Student: How does a small helical binder grip a site that mixes greasy side chains with charges and polar loop backbone? The target is a lipocalin-like domain-containing protein from Bradyrhizobium.

Target sequence: MRKSTMANLFVVAMLSLVLPDRAFGQQKPLKDLLVGTWLQVSVDVTSNDGTRRGLFGENPKGIVIYTKDGYFSLMQARTDLPKLASGRPTTATPDEAKAIVVGSIAYFGRYSLDEASKVLNLDIQASTFANQVGDSTEKRTITSLNDSELRFTRPGLLPGTTLDVLFKRAK

Starting 75-residue minibinder: MTPSDYLDDFIMEFFQFGSKKNFKEFMRKLKKRLRALGKKGKFSDEEVKKYLSRFFTPEQTKELLDAYKGLSKDD

Folding the sequences together gives this model.
């Protein structure tokens, strides 16, 4: 038997090393996995009957960046935000302004990660929704974190609902 | 046309921008909207109950449905 199966056999032996997708075995500190750039896949609320609804539409655009020195920055928006008819921010119509304010958000600050509980705490320093600045109650539980995926959940603000946020690592 | 056409934007705004600190105020405002919607008479009580039960406990759903039915006026 003289096929190129020797290379395939070598590859098969390497396949036994595909365990890192769950942070299994090869334990990286969660912070090391968290640091980087993440692109939004979804930001959904799940209701009691199992239905899902996107807080920023069905196909939100967003990015979150976690830095090694403990900062984060997030921007996310609906893909259907209106262009300003005047082309000028100061003359946006009330409807345009409302749609943009409700359909987008950007904020940054510091973060800390409790490795044992997998809770991510945020200290928001500035936001396009200024009401959340200084509110240190923003907590999120990481439910998945690996080389390609970051997912976290928190209880929804209404009983029986859940907020579920999914990102993929930027490549 | 469904109850969601009238209520979803208000409820989704709370998911986006609300907090536990604002829950009582959110409920007060939601009851006010339900009282107004009930005066229009567009939906059966069962339609509204089904909609509300997606987001609320049975006890809260009853409270909100009472507002829709005009059985609760004070905040």
């Amino acid at each position: 038997m003289r096929k190129s199966t020797m290379a395939n056999l070598f590859v098969v032996a390497m396949l036994s090393l595909v365990l890192p997708d769950r942070a299994f075995g090869q334990q990286k500190p969660l912070k090391d996995l968290l640091v980087g750039t993440w692109l939004q896949v979804s930001v959904d609320v799940t209701s009691n009957d199992g239905t899902r609804r996107g807080l920023f539409g069905e196909n939100p655009k967003g990015i979150v960046i976690y830095t090694k020195d403990g900062y984060f920055s997030l921007m996310q928006a609906r893909t259907d935000l209106p262009k300003l008819a005047s082309g000028r921010p100061t003359t946006a119509t009330p409807d345009e302004a409302k749609a943009i304010v409700v359909g987008s958000i950007a904020y940054f600050g510091r973060y800390s990660l409790d490795e044992a509980s997998k809770v991510l705490n945020l200290d928001i320093q500035a936001s396009t929704f200024a009401n959340q600045v200084g509110d240190s109650t923003e907590k999120r539980t990481i439910t998945s974190l690996n080389d390609s995926e970051l997912r976290f959940t928190r209880p929804g603000l209404l009983p029986g609902t859940t907020l579920d946020v999914l990102f993929k690592r930027a490549k | 046309m469904t109850p969601s056409d009238y209520l979803d934007d208000f409820i989704m705004e709370f998911f986006q921008f609300g907090s536990k600190k604002n829950f009582k105020e959110f409920m007060r405002k939601l009851k006010k909207r339900l009282r107004a919607l009930g005066k229009k008479g567009k939906f059966s009580d069962e339609e509204v109950k089904k909609y509300l039960s997606r987001f609320f406990t049975p006890e809260q759903t009853k409270e909100l449905l009472d507002a829709y039915k005009g059985l609760s006026k004070d905040d």

Tutor: It has to cover nonpolar surface while finding partners for any polar groups it buries. All structures and binding effects here are model predictions, not experimental findings.

Student: If we swap in p.Ser19Ile and p.Phe56Ser, does the binder hold on any differently?

Tutor: Yes, it is predicted to lose hold. Loop residue Ser19 only grazes target Leu157, while binder Phe56 rests against target Leu158. The variant has no reliable pose, but serine plausibly gives up that nonpolar cover.

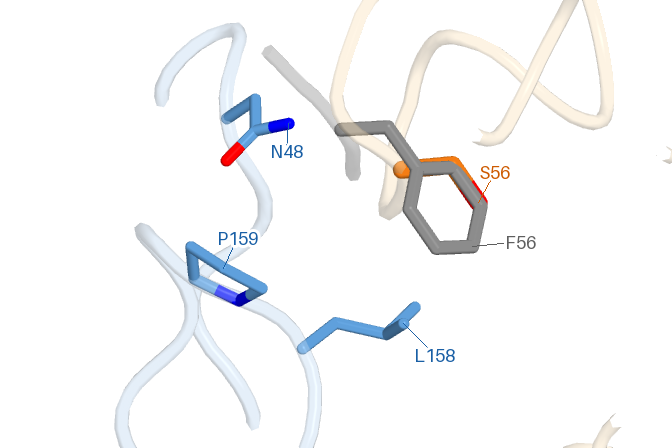
Binder p.Phe56Ser, old side chain gray and new orange, with target Asn48, Leu158 and Pro159 in blue. Here and below, any dashes link polar atoms that lie close in one sampled model; the description keeps to bonds found in a majority of the models.

Student: Is binding stronger or weaker with p.Asp8Ser and p.Phe55His?

Tutor: Weaker, the model predicts. Asp8 in helix 1 forms a salt bridge with target Arg53, and Phe55 in helix 3 meets target Ser47 and Leu158. The new contacts are uncertain; losing either the charge or the greasy ring could matter.

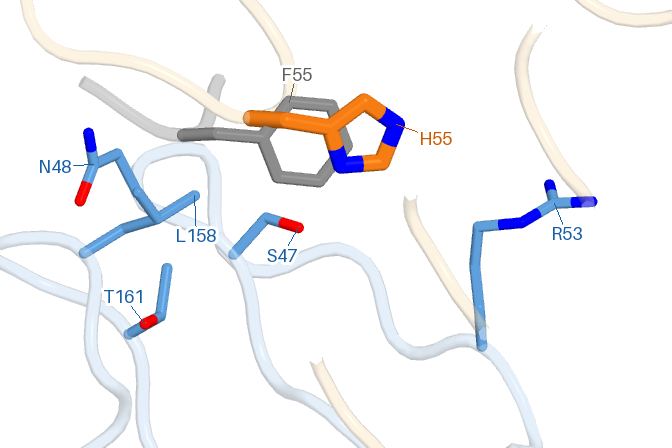
Binder p.Phe55His near target Ser47 and Leu158.

Student: Would p.Met12Ala with p.Phe56Val make binding worse or better?

Tutor: Worse, as modelled, with no dependable placement. Met12 in helix 1 lies against target Arg53, and binder Phe56 against target Leu158. The smaller replacements may not reach.

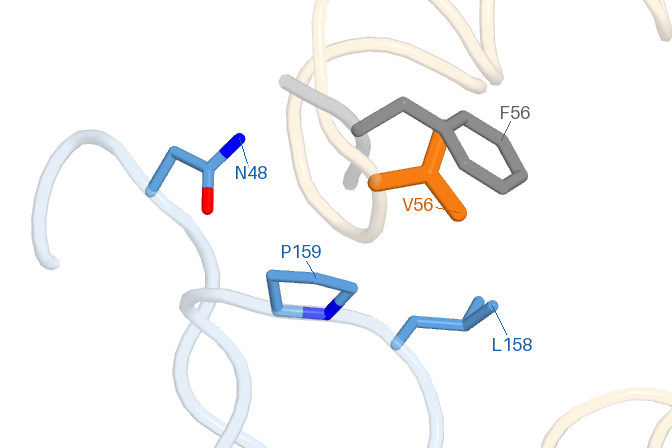
Binder p.Phe56Val near target Asn48, Leu158 and Pro159.

Student: Are p.Asp8Arg, p.Phe15Thr and p.Arg54Met bad news?

Tutor: Yes, predicted binding suffers, and the pose is unresolved. The charges that pair with target Arg53 and Asp49 are reversed and removed, respectively. Helix 1 also loses the ring covering target Val45, Leu55, Leu158 and Thr161, so blame cannot be apportioned.

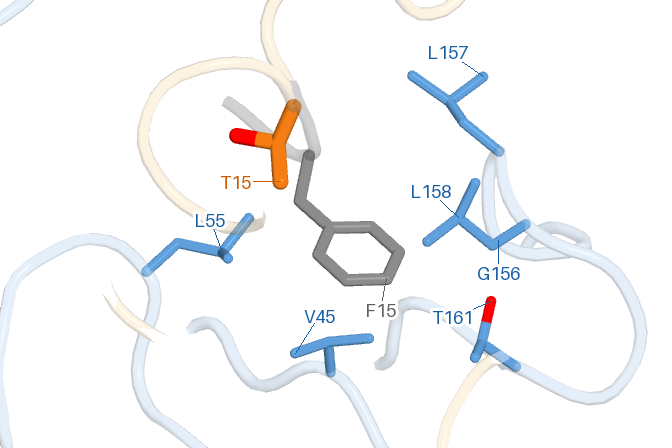
Binder p.Phe15Thr, laid onto the earlier pose, near target Val45, Leu158 and Thr161.

Student: Might p.Phe17Leu with p.Gln60Ile bind more poorly?

Tutor: Yes, poorer binding is expected. Phe17 in helix 1 nestles against target Val102, Ile105 and Phe129, while Gln60 in helix 4 touches target Pro159. Leucine may fill the patch less well, though no trustworthy pose shows it.

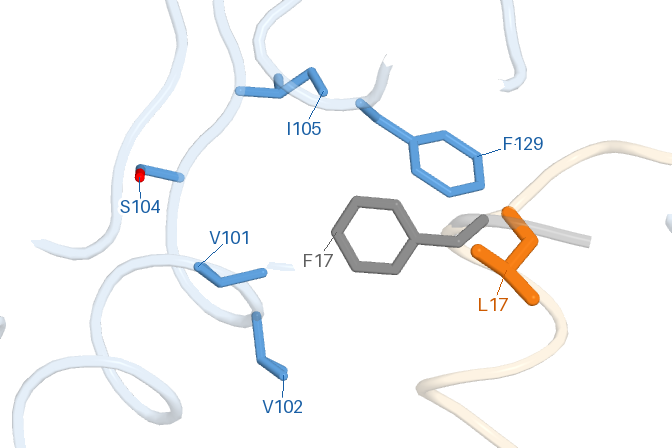
Binder p.Phe17Leu near target Val102, Ile105 and Phe129.

Student: Do p.Phe14Lys and p.Phe55Gln change the hold?

Tutor: Yes, the predicted hold loosens, leaving the geometry unclear. Both original rings contact target Leu158, and Phe14 in helix 1 also covers target Leu157. Polar replacements probably suit those leucines poorly.

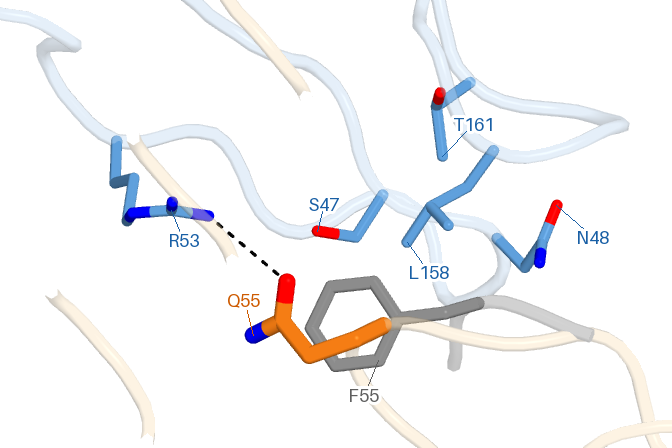
Binder p.Phe55Gln near target Ser47 and Leu158.

Student: Stronger or weaker for p.Gln16Met with p.Lys20Leu?

Tutor: Weaker in the prediction, with no settled arrangement. Gln16 in helix 1 hydrogen-bonds to the backbone of target Leu55 and Val102, which methionine's side chain cannot replicate. Loop residue Lys20 merely brushes target Leu157.

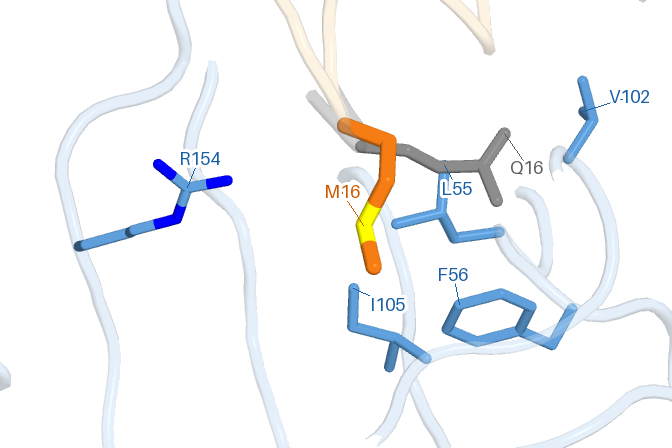
Binder p.Gln16Met near target Leu55 and Val102.

Student: Would p.Phe17His with p.Ser19Met be worse or better?

Tutor: Worse, by prediction. Histidine offers a more polar ring to the greasy patch around target Phe129, and methionine replaces a serine marginal to the interface. Where either ends up is uncertain.

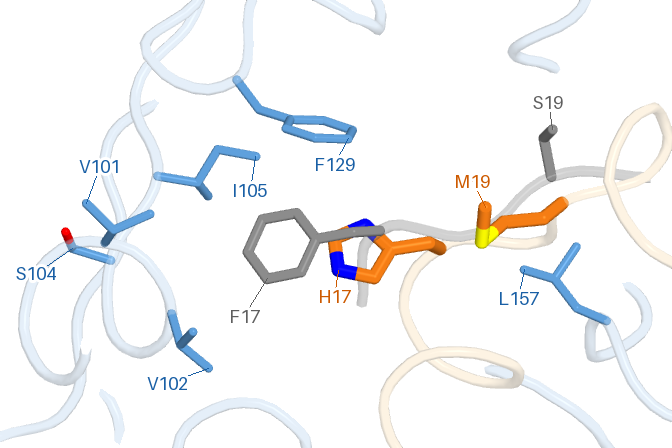
Binder p.Phe17His and p.Ser19Met, laid onto the earlier pose, near target Val102, Phe129 and Leu157.

Student: Is p.Asp8Pro with p.Arg54Ala bad news?

Tutor: Yes, computed binding suffers, and no convincing pose emerges. The replacements cannot form the salt bridges to target Arg53 and Asp49, and proline may also distort helix 1.

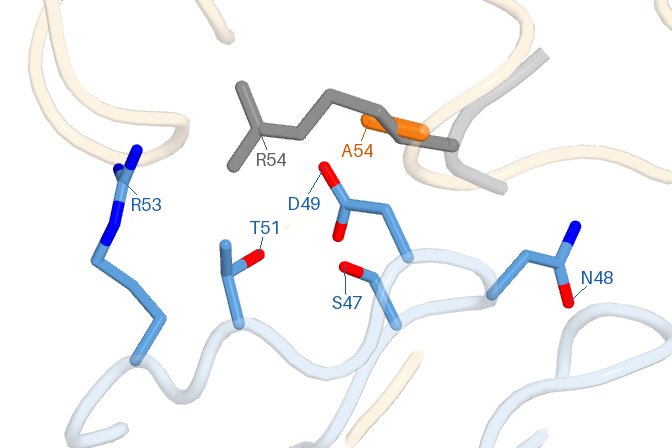
Binder p.Arg54Ala, laid onto the earlier pose, near target Asn48 and Asp49.

Student: Might p.Asp8Glu with p.Phe23Met bind more poorly?

Tutor: No, predicted binding is similar. Glu8 keeps the salt bridge to target Arg53, and Met23 in helix 2 contacts target Leu158 as the ring does. The starting sequence remains the working design.

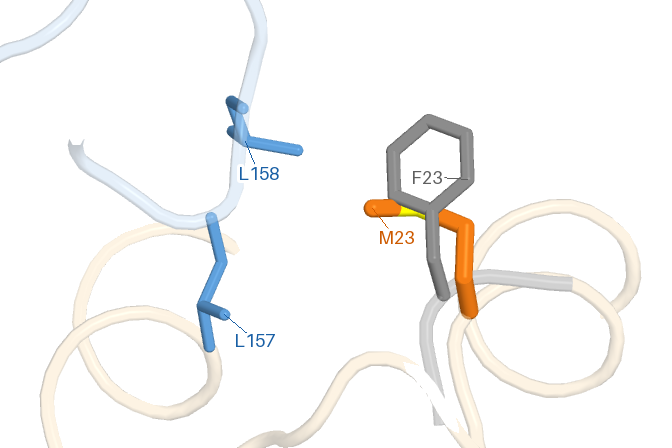
Binder p.Phe23Met near target Leu157 and Leu158.

Student: If p.Asp8Glu comes with p.Phe17Ser instead, does the hold change?

Tutor: Yes, the binder is predicted to lose hold and cannot be placed reliably. Since Glu8 appears tolerated in the previous variant, suspicion falls on removing the ring from target Val102, Ile105 and Phe129.

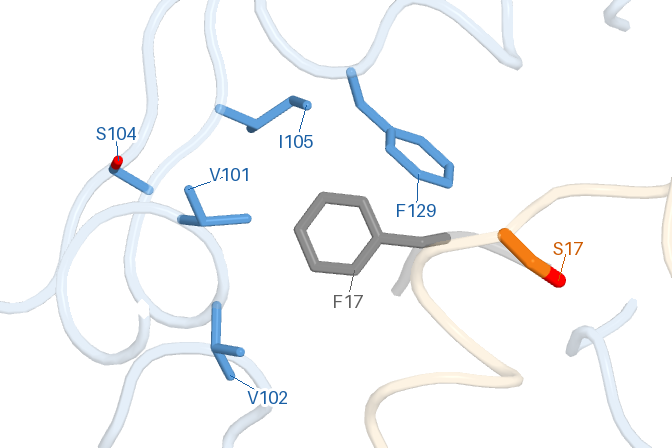
Binder p.Phe17Ser near target Val102, Ile105 and Phe129.

Student: Which word fits p.Phe14Met with p.Phe15Glu: stronger or weaker?

Tutor: Far stronger, as predicted, and this becomes the working design. Where Phe15 offers only packing, Glu15 hydrogen-bonds to target Thr161 and the backbone of target Leu157 and Leu158, while still lying against target Val45 and that loop. Backbone NH groups are good partners for a carboxylate, which may explain why a charge fits among leucines. Met14 touches only target Leu157.

Elsewhere, Asp9 gains a salt bridge to target Arg53 and Phe55 a backbone hydrogen bond to target Gly160, while Gln16 loses its bond to target Leu55. Neither substitution is tested alone.

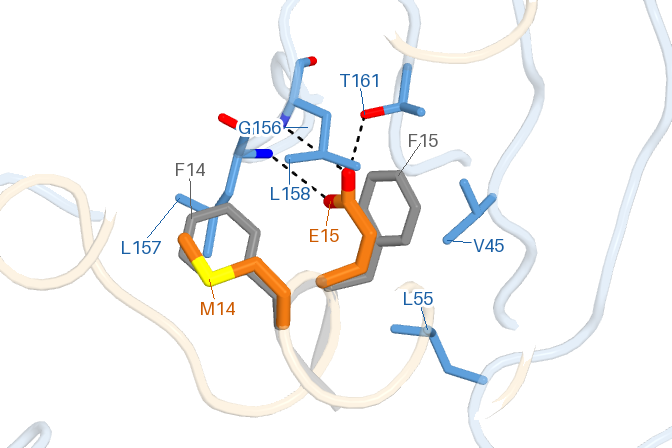
Binder p.Phe15Glu and p.Phe14Met near target Leu157, Leu158 and Thr161.

Student: Would adding p.Phe23Met and p.Lys32Arg be worse or better?

Tutor: Better, the model says, and both carry forward. Met23 reaches target Leu157 as well as Leu158, although Glu15 and Phe55 stop packing against the latter. Arg54 gains a hydrogen bond to target Ser47. Position 32 in helix 2 has no steady contact either way, and the earlier Met23 variant is neutral, so the credit is uncertain.

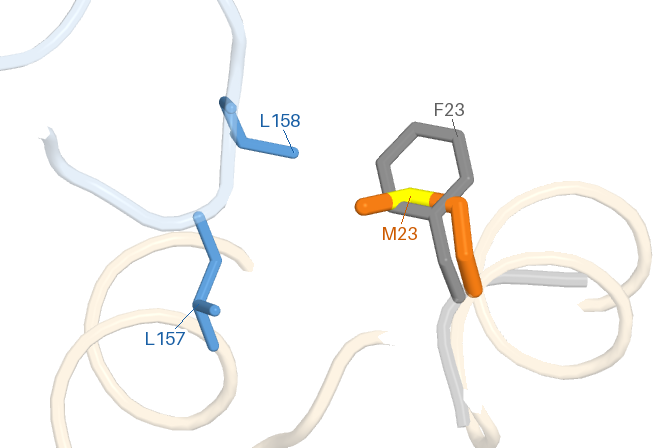
Binder p.Phe23Met near target Leu157 and Leu158.

Student: Are p.Arg54His, p.Phe55Tyr and p.Phe56His bad news?

Tutor: Yes, predicted binding suffers greatly. His54 hydrogen-bonds to target Asp49 but lacks Arg54's salt bridge and its bonds to target Ser47, Asn48 and Thr51. Tyr55 reaches target Leu158 but loses the backbone bond to target Gly160, and His56 only skims target Leu158 and Pro159. The polar network seems to unravel.

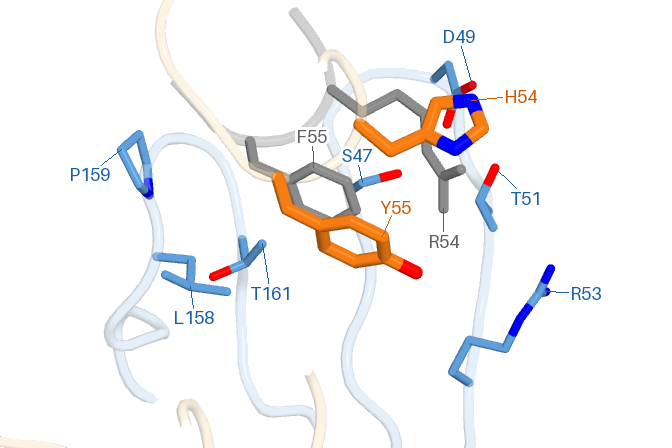
Binder p.Arg54His and p.Phe55Tyr near target Asp49, Leu158 and Thr161.

Student: Might p.Gln16Ser with p.Gly18Asn bind more poorly?

Tutor: Yes, far poorer binding is expected. Ser16 still touches target Leu55 but loses target Phe56 and the bond to target Val102, probably because it is too short. Asn18 gains packing against target Leu157, though its loop may need glycine's flexibility.

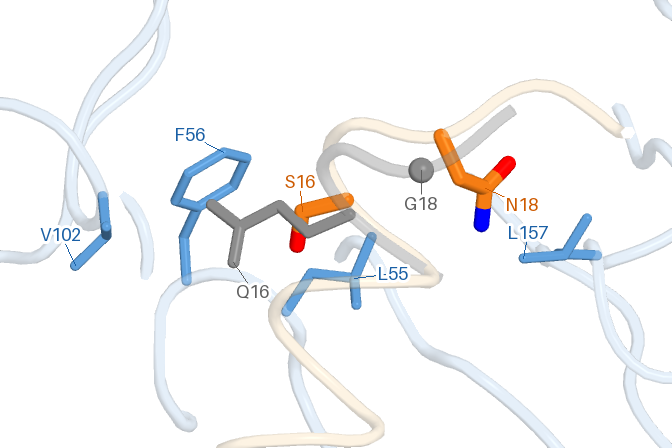
Binder p.Gln16Ser and p.Gly18Asn near target Leu55, Phe56, Val102 and Leu157.

Student: With p.Met14Phe, p.Lys29Glu and p.Leu71Lys, is the hold different?

Tutor: Yes, it is predicted to hold on better, and all three join the working design. Met14 by now scarcely meets target Leu157, whereas the restored ring covers target Leu157 and Leu158. Positions 29 in helix 2 and 71 in a loop make no steady target contact, so contacts cannot explain any contribution from them.

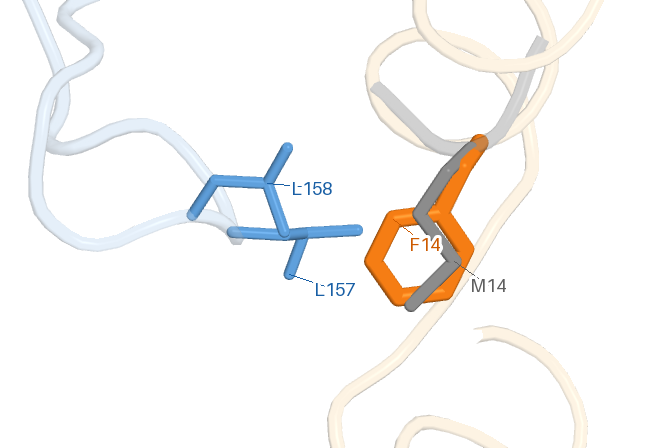
Binder p.Met14Phe near target Leu157 and Leu158.

Student: Stronger or weaker with p.Asp8Asn, p.Phe26Asp and p.Arg54Ala?

Tutor: Weaker, as computed. Asn8 trades the salt bridge to target Arg53 for a hydrogen bond, and Asp26 in helix 2 loses contact with target Leu158. Ala54 keeps the backbone bonds to target Asn48 but lets go of target Asp49 and Thr51. Any of these losses could contribute.

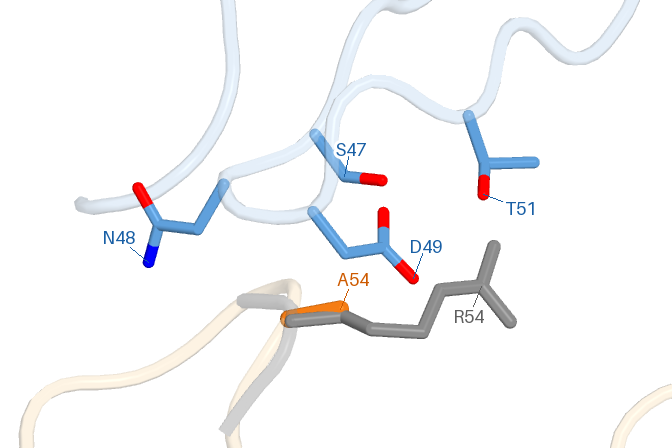
Binder p.Arg54Ala near target Asn48, Asp49 and Thr51.

Student: Would p.Ile11Lys, p.Glu15Asp and p.Arg54Lys be worse or better?

Tutor: Far worse in the prediction, with no credible pose. Aspartate may be too short for Glu15's hydrogen bonds to the target loop, and lysine lacks the branched head that arginine offers target Asp49 and Thr51. Lys11 adds charge where helix 1 grazes target Leu158.

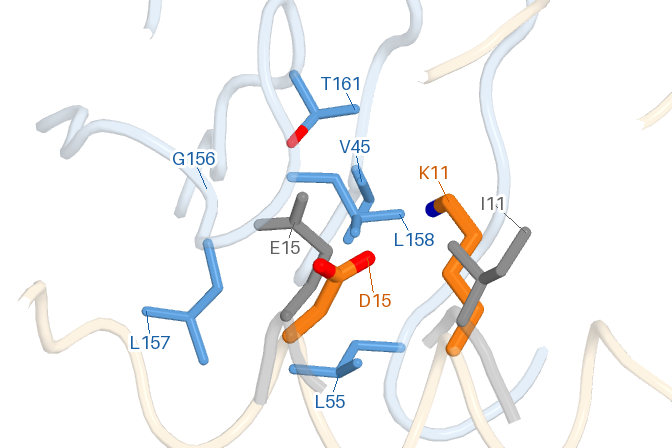
Binder p.Glu15Asp and p.Ile11Lys near target Leu157, Leu158 and Thr161.

Student: Which design comes out best overall?

Tutor: The working design with p.Phe15Glu, p.Phe23Met, p.Lys29Glu, p.Lys32Arg and p.Leu71Lys. It is predicted to bind far better than the start, with a confidently modelled interface.

Its sequence: MTPSDYLDDFIMEFEQFGSKKNMKEFMRELKRRLRALGKKGKFSDEEVKKYLSRFFTPEQTKELLDAYKGKSKDD

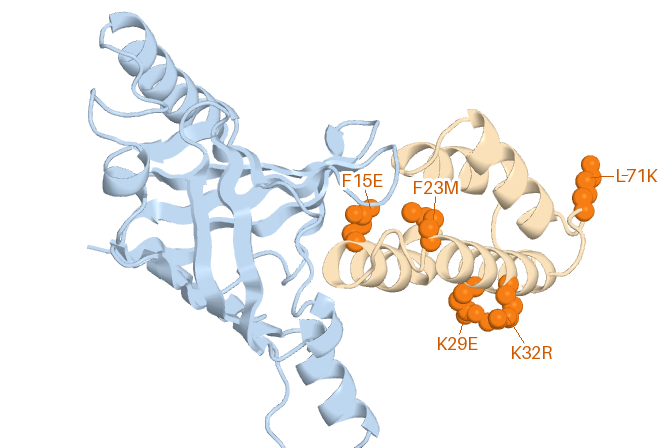
The final complex, target pale blue and binder pale orange, with side chains that differ from the start as orange spheres.

Student: So what does this target want from a binder?

Tutor: The predictions favor satisfying the target's Leu157–Leu158 loop in two ways: Glu15 bonds to its backbone and to target Thr161, while nonpolar binder residues Phe14, Met23, Phe26 and Phe56 cover its leucines. They also favor aromatic Phe17 against target Val102 and Phe129, Phe55 against target Ser47 and Thr161, and the long amide of Gln16 reaching target Val102's backbone. Acidic Asp8 and Asp9 pair with target Arg53, and Arg54 with target Asp49.

Because the substitutions come in groups, each preference is an inference. Together, the predictions argue against making those rings small or polar, removing the paired charges, or shortening the side chains at binder positions 15, 16 and 54.